# A nanobody on the formyl transferase N-terminal domain: reading the interface edit by edit

## The starting design and how it sits

The target is the formyl transferase N-terminal domain-containing protein from Rhizobium sp. Root149, and the binder is a nanobody. Every structure and every outcome described here was computed; nothing was measured, so whether any of these designs really binds is unknown.

Target sequence: MPDHIREQARYCIGYHPSLLPLHPGKIAVAEAIAAGDRVTGGTVYHLTDAMDGGPIAFQDWCFIGKGETPADLWRRALGPMGLELLLKTVDHLAAYGFIPAEEQERV

Starting nanobody: QVQLQESGGGLVQAGGSLRLSCAASGNTLSNYAVGWYRQAPGKEREFVAGILLTRTRYADSVKGRFTISRDNAKNTVYLQMNSLKPEDTAVYYCAATLVGSSDLYWGQGTQVTVSS

Folding the sequences together gives this model.
């Protein structure tokens, strides 16, 4: 999405199933498991030109289960977490008139 | 390396309260994700509650009844368990890990028994 389009729409948000800035990109859930991480999470963030690099609105976390597959982890935790965080984002905008934005730290 | 020691388990009547402690040695817990798990006889171990920095997470079965907290000065994480039910009877374990680490440290467990 071009930058001038995003500015005109006021807010463009997405959900990424990792503790951004950790594990950006298409295979974040599988990548966290393959790295041996014991915790992961989900991030609602502002879309920018940088893939998965925009400011963070809301974030939550969970433990990764022993032997858990990416599909199981998504179904058990990361999918439902995304819905909860997106609803929180909409509720925050309705209540306060803005969506929080915290710049991601370099990794 | 961190070593974890749970305490505070015991026998309690339904409706009662207990506070579990997970005390750490060998390293500070301030940057660890810390979780409480429980395992009843014949069942799989299940997540109960977790804390990372100021963010907490609870299993649906304990929301509103259990509270996890952290005291960095004592290097200890607590699980306050209120309105206890017989279904809460289990061995409770604490676990700790650093974000991005493959290391996961477990305590020995503490028995909680809730009589009806």
């Amino acid at each position: 999405m071009p930058d001038h389009i995003r500015e005109q729409a006021r807010y463009c948000i997405g959900y990424h199933p990792s503790l951004l800035p950790l594990h950006p990109g298409k295979i974040a859930v599988a990548e966290a498991i393959a790295a041996g991480d014991r915790v992961t999470g989900g991030t609602v963030y502002h879309l920018t030109d940088a893939m998965d690099g925009g400011p963070i609105a809301f974030q939550d976390w969970c433990f990764i289960g022993k032997g858990e597959t990416p599909a199981d982890l998504w179904r058990r935790a990361l999918g439902p977490m995304g819905l909860e965080l997106l609803l929180k984002t909409v509720d925050h905008l309705a209540a306060y008139g803005f969506i929080p934005a915290e710049e991601q730290e370099r990794v | 390396q961190v070593q974890l020691q749970e305490s505070g388990g015991g026998l309690v009547q339904a409706g009662g309260s207990l506070r579990l402690s997970c005390a750490a040695s060998g390293n500070t817990l301030s940057n660890y994700a810390v979780g409480w798990y429980r395992q009843a006889p014949g069942k799989e171990r299940e997540f109960v509650a977790g804390i990372l920095l100021t963010r907490t997470r609870y299993a649906d079965s304990v929301k509103g009844r259990f509270t996890i907290s952290r005291d960095n000065a004592k290097n200890t994480v607590y699980l306050q368990m209120n309105s206890l039910k017989p279904e809460d009877t289990a061995v409770y374990y604490c676990a700790a890990t650093l974000v991005g680490s493959s290391d996961l440290y477990w305590g020995q467990g503490t028995q909680v028994t809730v009589s009806s």

Residues are numbered sequentially along each chain, so nanobody positions will not match the usual antibody schemes.

In the starting model, all three CDRs and part of the framework met the target. A33 in CDR1 sat against the target's W61 and F63, two aromatic residues on a strand, and the framework residues Y37 and F47 also rested on F63. In CDR2, L52 covered W61, the backbone of R55 hydrogen-bonded to W61, and R57 formed a salt bridge with the target's D60. CDR3 lay along a neighboring stretch: T97 and L104 lay against the target's R38, V99 touched V39, S102 sat on G36, and the backbones of S101 and S102 both hydrogen-bonded to R38.

Each round tested one or two edits on the working design, meaning the best so far. Only edits that ranked better were carried forward.

## CDR2 against W61, CDR1 against F63

Round 1 combined G50W + S101D, and the pair ranked worse. G50, in CDR2, had made only slight contact with the target's W61, while S101, in CDR3, held R38 through its backbone. With both edits in place, the model gave no reliable placement for either residue. Tryptophan is far bulkier than glycine and may not have fitted beside W61, but the round cannot separate the two edits.

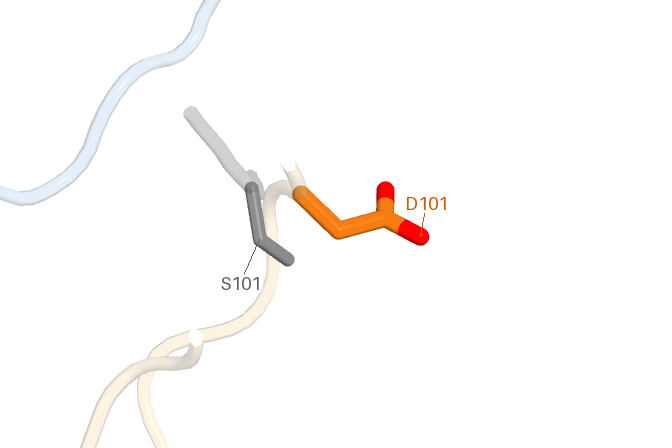
Close-up of S101D, with the variant laid onto the earlier design's pose: old side chain gray, new one orange, target residues blue where close enough to be drawn (none is here). Only one of the repeated predictions is pictured each time, with dashes for its possible hydrogen bonds; only those that persist from model to model count as bonds in the text.

Round 2 made the edit L52V in CDR2, and predicted affinity decreased. L52 had rested on the target's W61; V52 had no dependable position in the model. Valine is smaller than leucine, so it probably offered W61 less nonpolar surface.

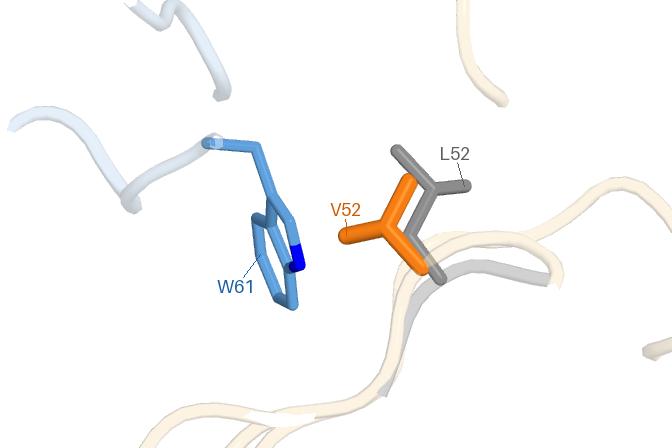
Close-up of L52V, with the variant laid onto the earlier design's pose and the target's W61 drawn.

Round 3 returned to position 50 with G50V, which was predicted to impair binding. The glycine had only grazed W61, and the valine could not be placed with confidence. Even this modest side chain adds bulk where glycine has none, which is a likely reason for the drop.

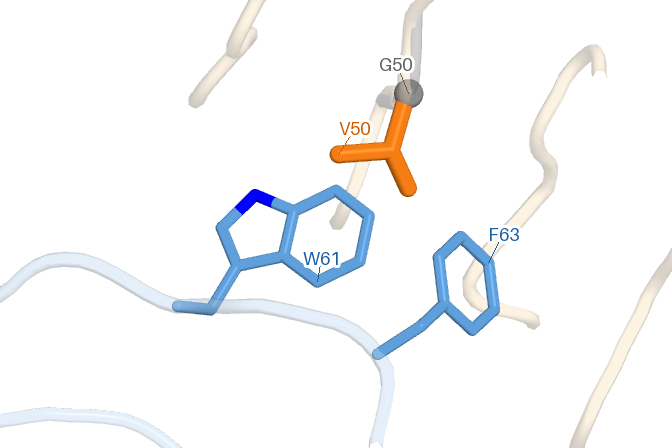
Close-up of G50V, with the variant laid onto the earlier design's pose and the target's W61 and F63 drawn.

Round 4 paired G35R + L52M, and the result ranked worse. G35, in CDR1, had lightly touched the target's F63, and L52 still covered W61. Neither replacement settled into a trustworthy pose. Arginine brings both bulk and charge to a spot beside an aromatic residue, a plausible source of trouble, though methionine's share is unknown.

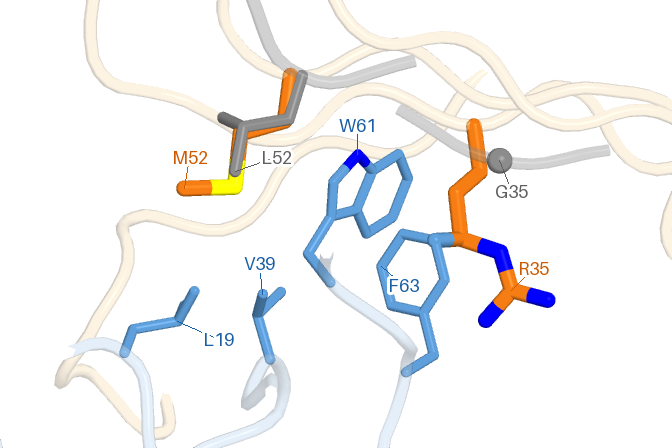
Close-up of G35R and L52M, with the target's L19, V39, W61 and F63 drawn.

## The R55 edge of CDR2, and the glycines at 35 and 50

Round 5 combined R55L + G100F and ranked about the same, so neither edit was carried forward. L55 kept the backbone hydrogen bond to the target's W61 and added side-chain packing on it. In CDR3, G100 had only brushed D37, whereas F100 lay against the target's L22. The bond at position 55 comes from the nanobody's backbone, which may be why it outlasted the change of side chain. The extra nonpolar contacts brought no predicted gain.

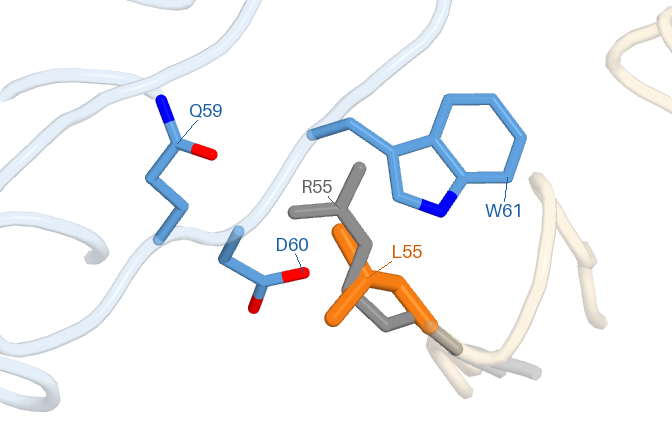
Close-up of R55L, with the target's Q59, D60 and W61 drawn.

Round 6 tested G35N alone, and predicted affinity decreased. G35 had been in light contact with the target's F63; N35 had no well-defined pose. Asparagine is smaller than the arginine of round 4 and uncharged, yet it too puts a polar side chain where there was none, and that may be what this spot resists.

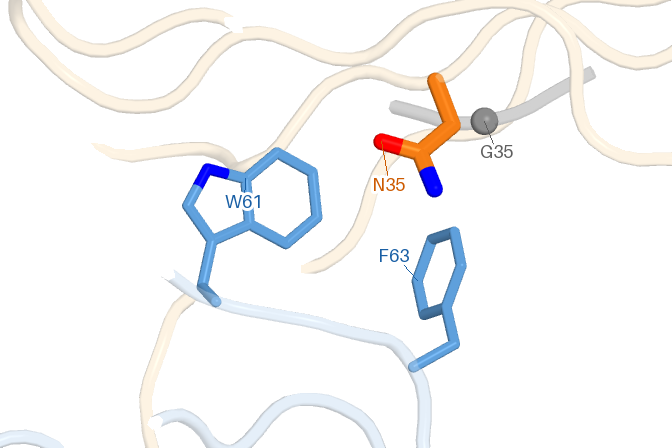
Close-up of G35N, with the target's W61 and F63 drawn.

Round 7 joined R55G + D103P, a pair predicted to impair binding. R55 had supplied its backbone bond to W61, and D103, in CDR3, had made marginal contact with the target's R38. Both new residues were left without a reliable position. Glycine loosens a backbone and proline stiffens it, so the loops may have lost their shape, but the effect cannot be assigned to either edit.

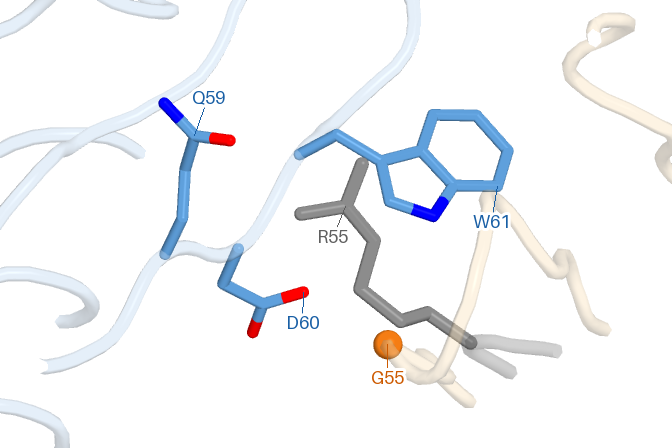
Close-up of R55G, with the target's Q59, D60 and W61 drawn.

Round 8 made the edit G50L, which ranked worse. As with valine, a residue that had just touched W61 became one the model could not place confidently. Leucine is nonpolar, like much of the surface nearby, so size again seems the likelier objection.

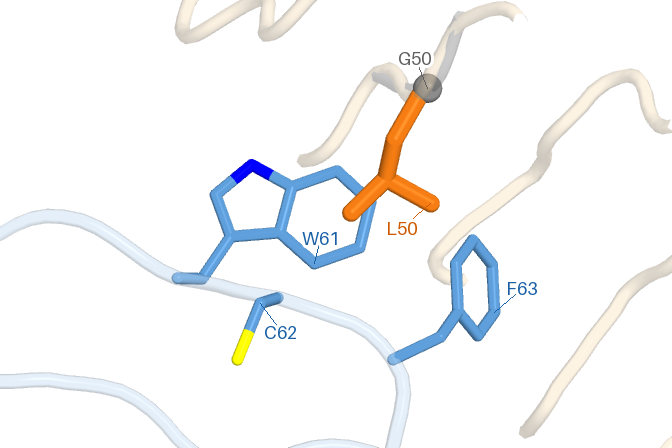
Close-up of G50L, with the variant laid onto the earlier design's pose and the target's W61, C62 and F63 drawn.

## From T97 in CDR3 to L53 in CDR2

Round 9 tested T97Y in CDR3, and predicted affinity decreased. T97 had lain against the target's R38, but the tyrosine found no dependable pose there. Tyrosine is much larger than threonine and may need more room than the site offers.

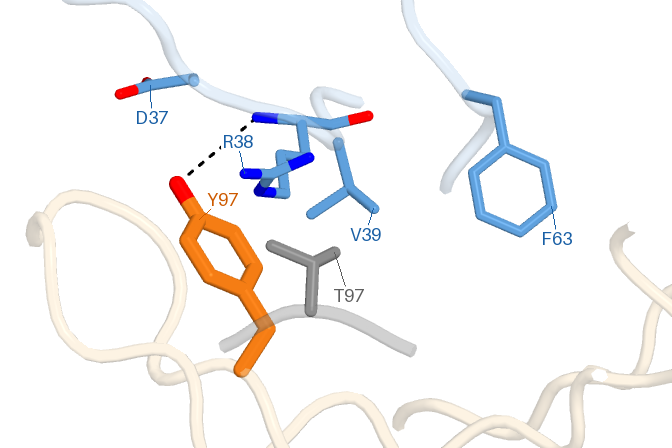
Close-up of T97Y, with the target's D37, R38, V39 and F63 drawn.

Round 10 came back to CDR2 with G50N, and the variant ranked worse. The slight touch on W61 gave way to a side chain of uncertain position. Asparagine is polar, unlike valine and leucine, so the shared feature of these replacements is simply that each has a side chain.

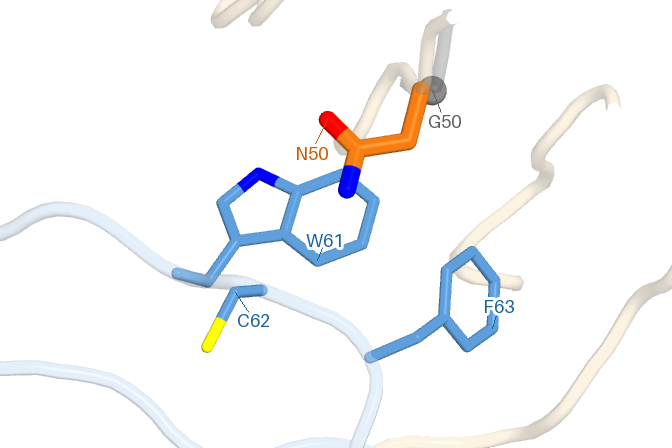
Close-up of G50N, with the target's W61, C62 and F63 drawn.

Round 11 made the edit L53Y in CDR2, and it ranked better, so Y53 joined the working design. Neither the old leucine nor the new tyrosine held a lasting contact with the target. The contacts therefore do not explain the gain.

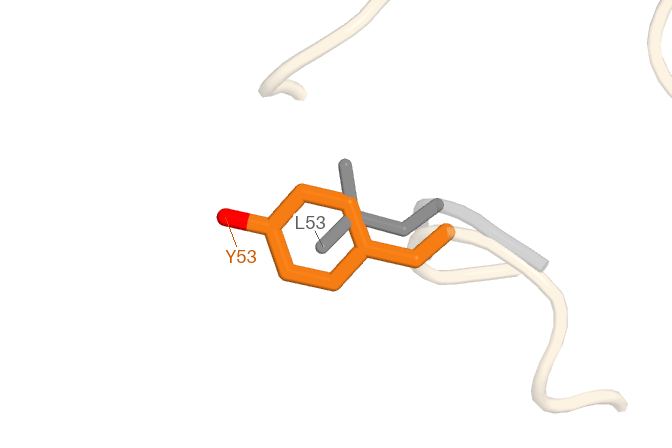
Close-up of L53Y, with no target residue close enough to be drawn.

## CDR1 and the end of CDR3

Round 12 combined A33F + L104M, and the pair was predicted to improve binding; both edits were carried forward. A33 had rested on the target's W61 and F63, and F33 kept those contacts while reaching V39 as well. M104 stayed against R38, as L104 had. Elsewhere, F47 now also met W61, L52 reached L19, and R55 formed a salt bridge with D60, while V99 let go of V39. Phenylalanine's larger nonpolar surface suits this greasy patch and may have helped, but the two edits were never tested apart.

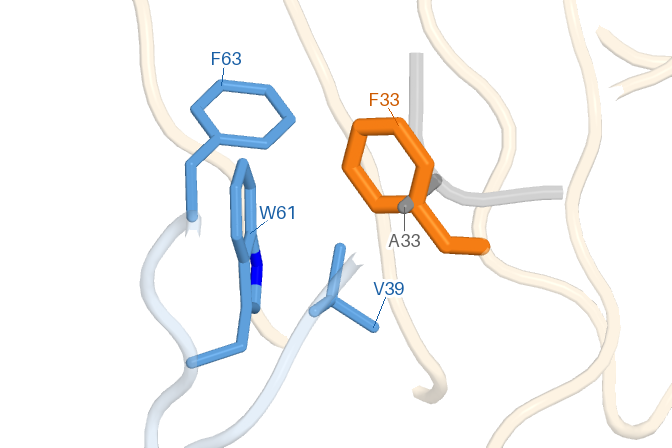
Close-up of A33F, with the target's V39, W61 and F63 drawn.

## R55 in CDR2 and S102 in CDR3

Round 13 tested R55H, and predicted affinity decreased. In the working design, R55 paired its charge with the target's D60, lay against D60 and W61, and hydrogen-bonded to W61 through its own backbone. H55 kept that backbone bond, and its side chain packed on Q59 and hydrogen-bonded to Q59's backbone, but the salt bridge was gone. Histidine is usually uncharged near neutral pH, so the lost charge pairing is a reasonable explanation.

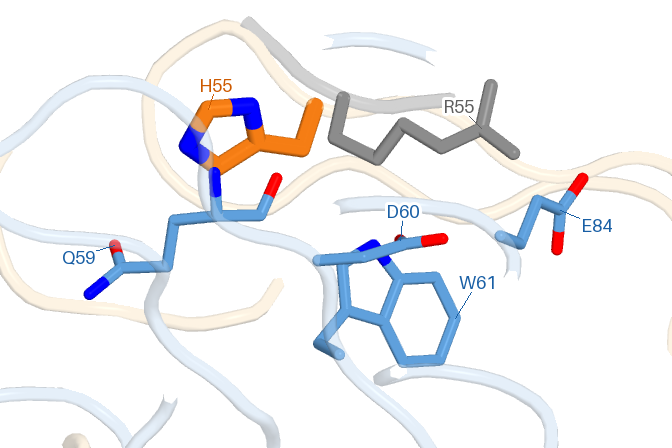
Close-up of R55H, with the target's Q59, D60, W61 and E84 drawn.

Round 14 made the edit S102R, which ranked about the same and was not carried forward. S102 sat on the target's G36 and used its backbone to hydrogen-bond to R38. R102 preserved both contacts, and its side chain added a hydrogen bond to the backbone of the target's A35. That addition may have been offset by bringing a second positive charge close to R38.

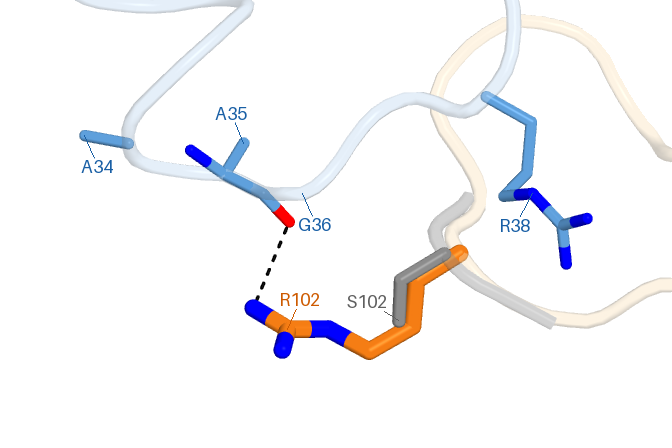
Close-up of S102R, with the target's A34, A35, G36 and R38 drawn.

## L52 and the residues around it

Round 15 tested L52W, and it ranked far worse. By now L52 touched both L19 and W61 on the target, and the tryptophan could not be placed reliably against either. Valine had been smaller than leucine and tryptophan is much larger, so the position may be fitted to something close to leucine's size.

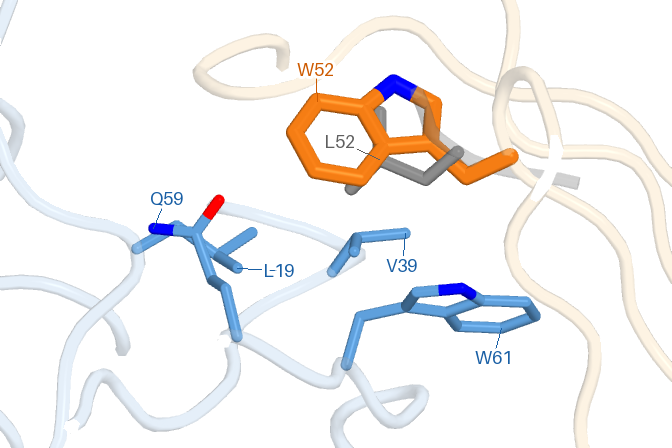
Close-up of L52W, with the target's L19, V39, Q59 and W61 drawn.

Round 16 paired I51D + L52I, and predicted affinity decreased sharply. D51 brushed W61 just as I51 had, while I52 kept W61 but lost L19. The damage spread: R55 lost its salt bridge with D60, T97 came off R38, and V99 came off L19. Placing a negative charge in nonpolar surroundings near W61 is a likely contributor, though the edits were not separated.

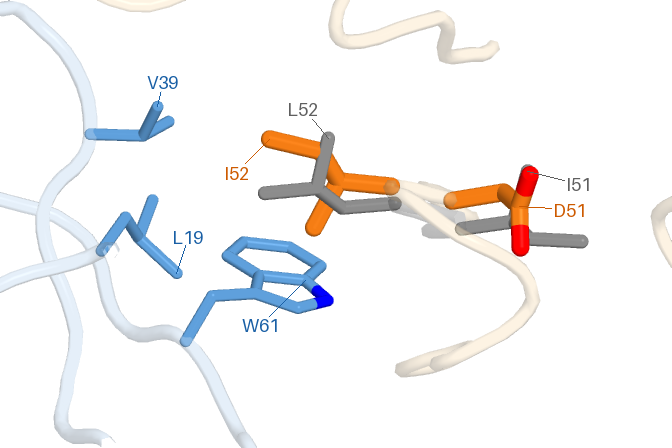
Close-up of I51D and L52I, with the target's L19, V39 and W61 drawn.

Round 17 combined L52Q + R55Y, which was predicted to impair binding severely. The leucine's contacts with L19 and W61 and the arginine's salt bridge with D60 were replaced by two side chains without confident positions. Glutamine is polar where leucine was greasy, and tyrosine lacks arginine's positive charge; either change could have contributed.

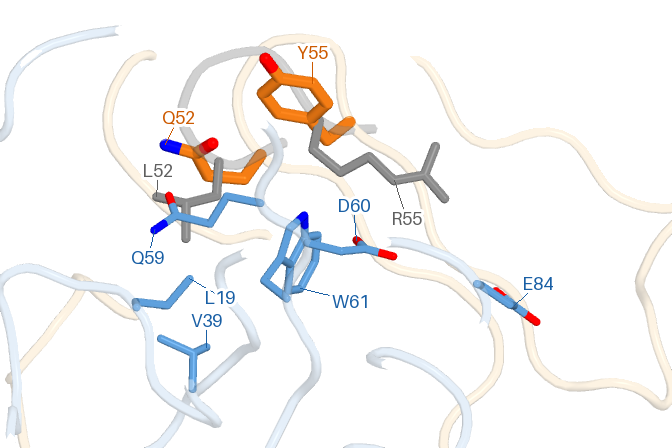
Close-up of L52Q and R55Y, with the target's L19, V39, Q59, D60, W61 and E84 drawn.

## R57 beside D60 and W61

Round 18 made the edit R57F in CDR2, and it ranked far better, so F57 entered the working design. R57 had formed a salt bridge with the target's D60, hydrogen-bonded to the backbone of W61, and packed on W61. F57 gave up the polar contacts and lay across Q59, D60 and W61. The whole pose shifted too. Y37 met F63, Y53 gained contact with E105, and T54 hydrogen-bonded to E102, while F33 and F47 left F63 and L52 left W61. An aromatic, nonpolar side chain suits W61, which may outweigh the lost charge pairing, though the shift makes it hard to say how much of the gain is local.

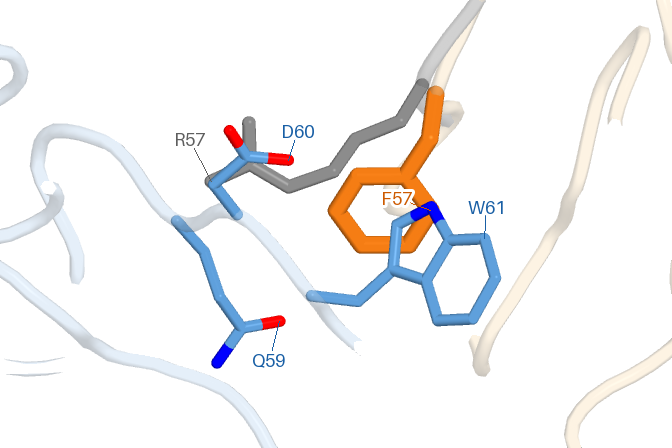
Close-up of R57F, with the old binder laid onto the new pose and the target's Q59, D60 and W61 drawn.

## The finished interface

The overall best was the design from round 18, carrying A33F, L53Y, R57F and L104M. It ranked far better than the starting design, and its interface was modelled with confidence.

Final nanobody: QVQLQESGGGLVQAGGSLRLSCAASGNTLSNYFVGWYRQAPGKEREFVAGILYTRTFYADSVKGRFTISRDNAKNTVYLQMNSLKPEDTAVYYCAATLVGSSDMYWGQGTQVTVSS

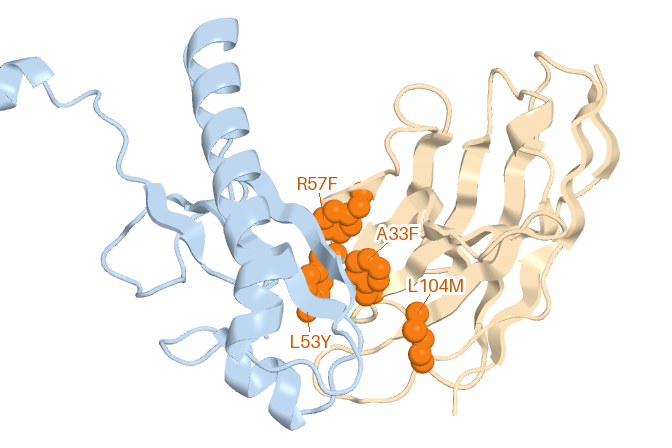
The whole final complex, with the target pale blue, the binder pale orange, and the side chains that differ from the start shown as orange spheres.

## What this target wants from a binder

The predictions favor a nonpolar, partly aromatic surface over the target's V39, W61 and F63, edged by polar groups. In the final model F33, F47 and F57 all meet W61, and Y37 and M104 meet F63. Phenylalanine at 57 has the clearest support, since it was tested alone. Phenylalanine at 33 and methionine at 104 came as a pair, so their separate worth is open.

Position 52 favors leucine, which ends up against the target's L19. Valine and tryptophan each fell short alone; methionine, isoleucine and glutamine did so only alongside other edits.

Position 55 favors arginine once the rest of the interface is in place. Its side chain finally pairs with E105 and hydrogen-bonds to Q59 and to the backbone of L20. Histidine alone ranked worse, although leucine, together with G100F, had roughly held level in the starting design. Tyrosine at 53 helped before any contact accounted for it, and later lay against E105, near T54's hydrogen bond to E102.

In CDR3, threonine at 97 is favored over tyrosine. Position 102 tolerates serine or arginine, perhaps because its hydrogen bond to R38 comes from the backbone.

The things to avoid are side chains at 50, where every replacement for glycine ranked worse, and probably at 35, where asparagine failed alone and arginine failed in a pair. An acidic residue at 51 also looks unwise, with the caution that it was only tried together with L52I.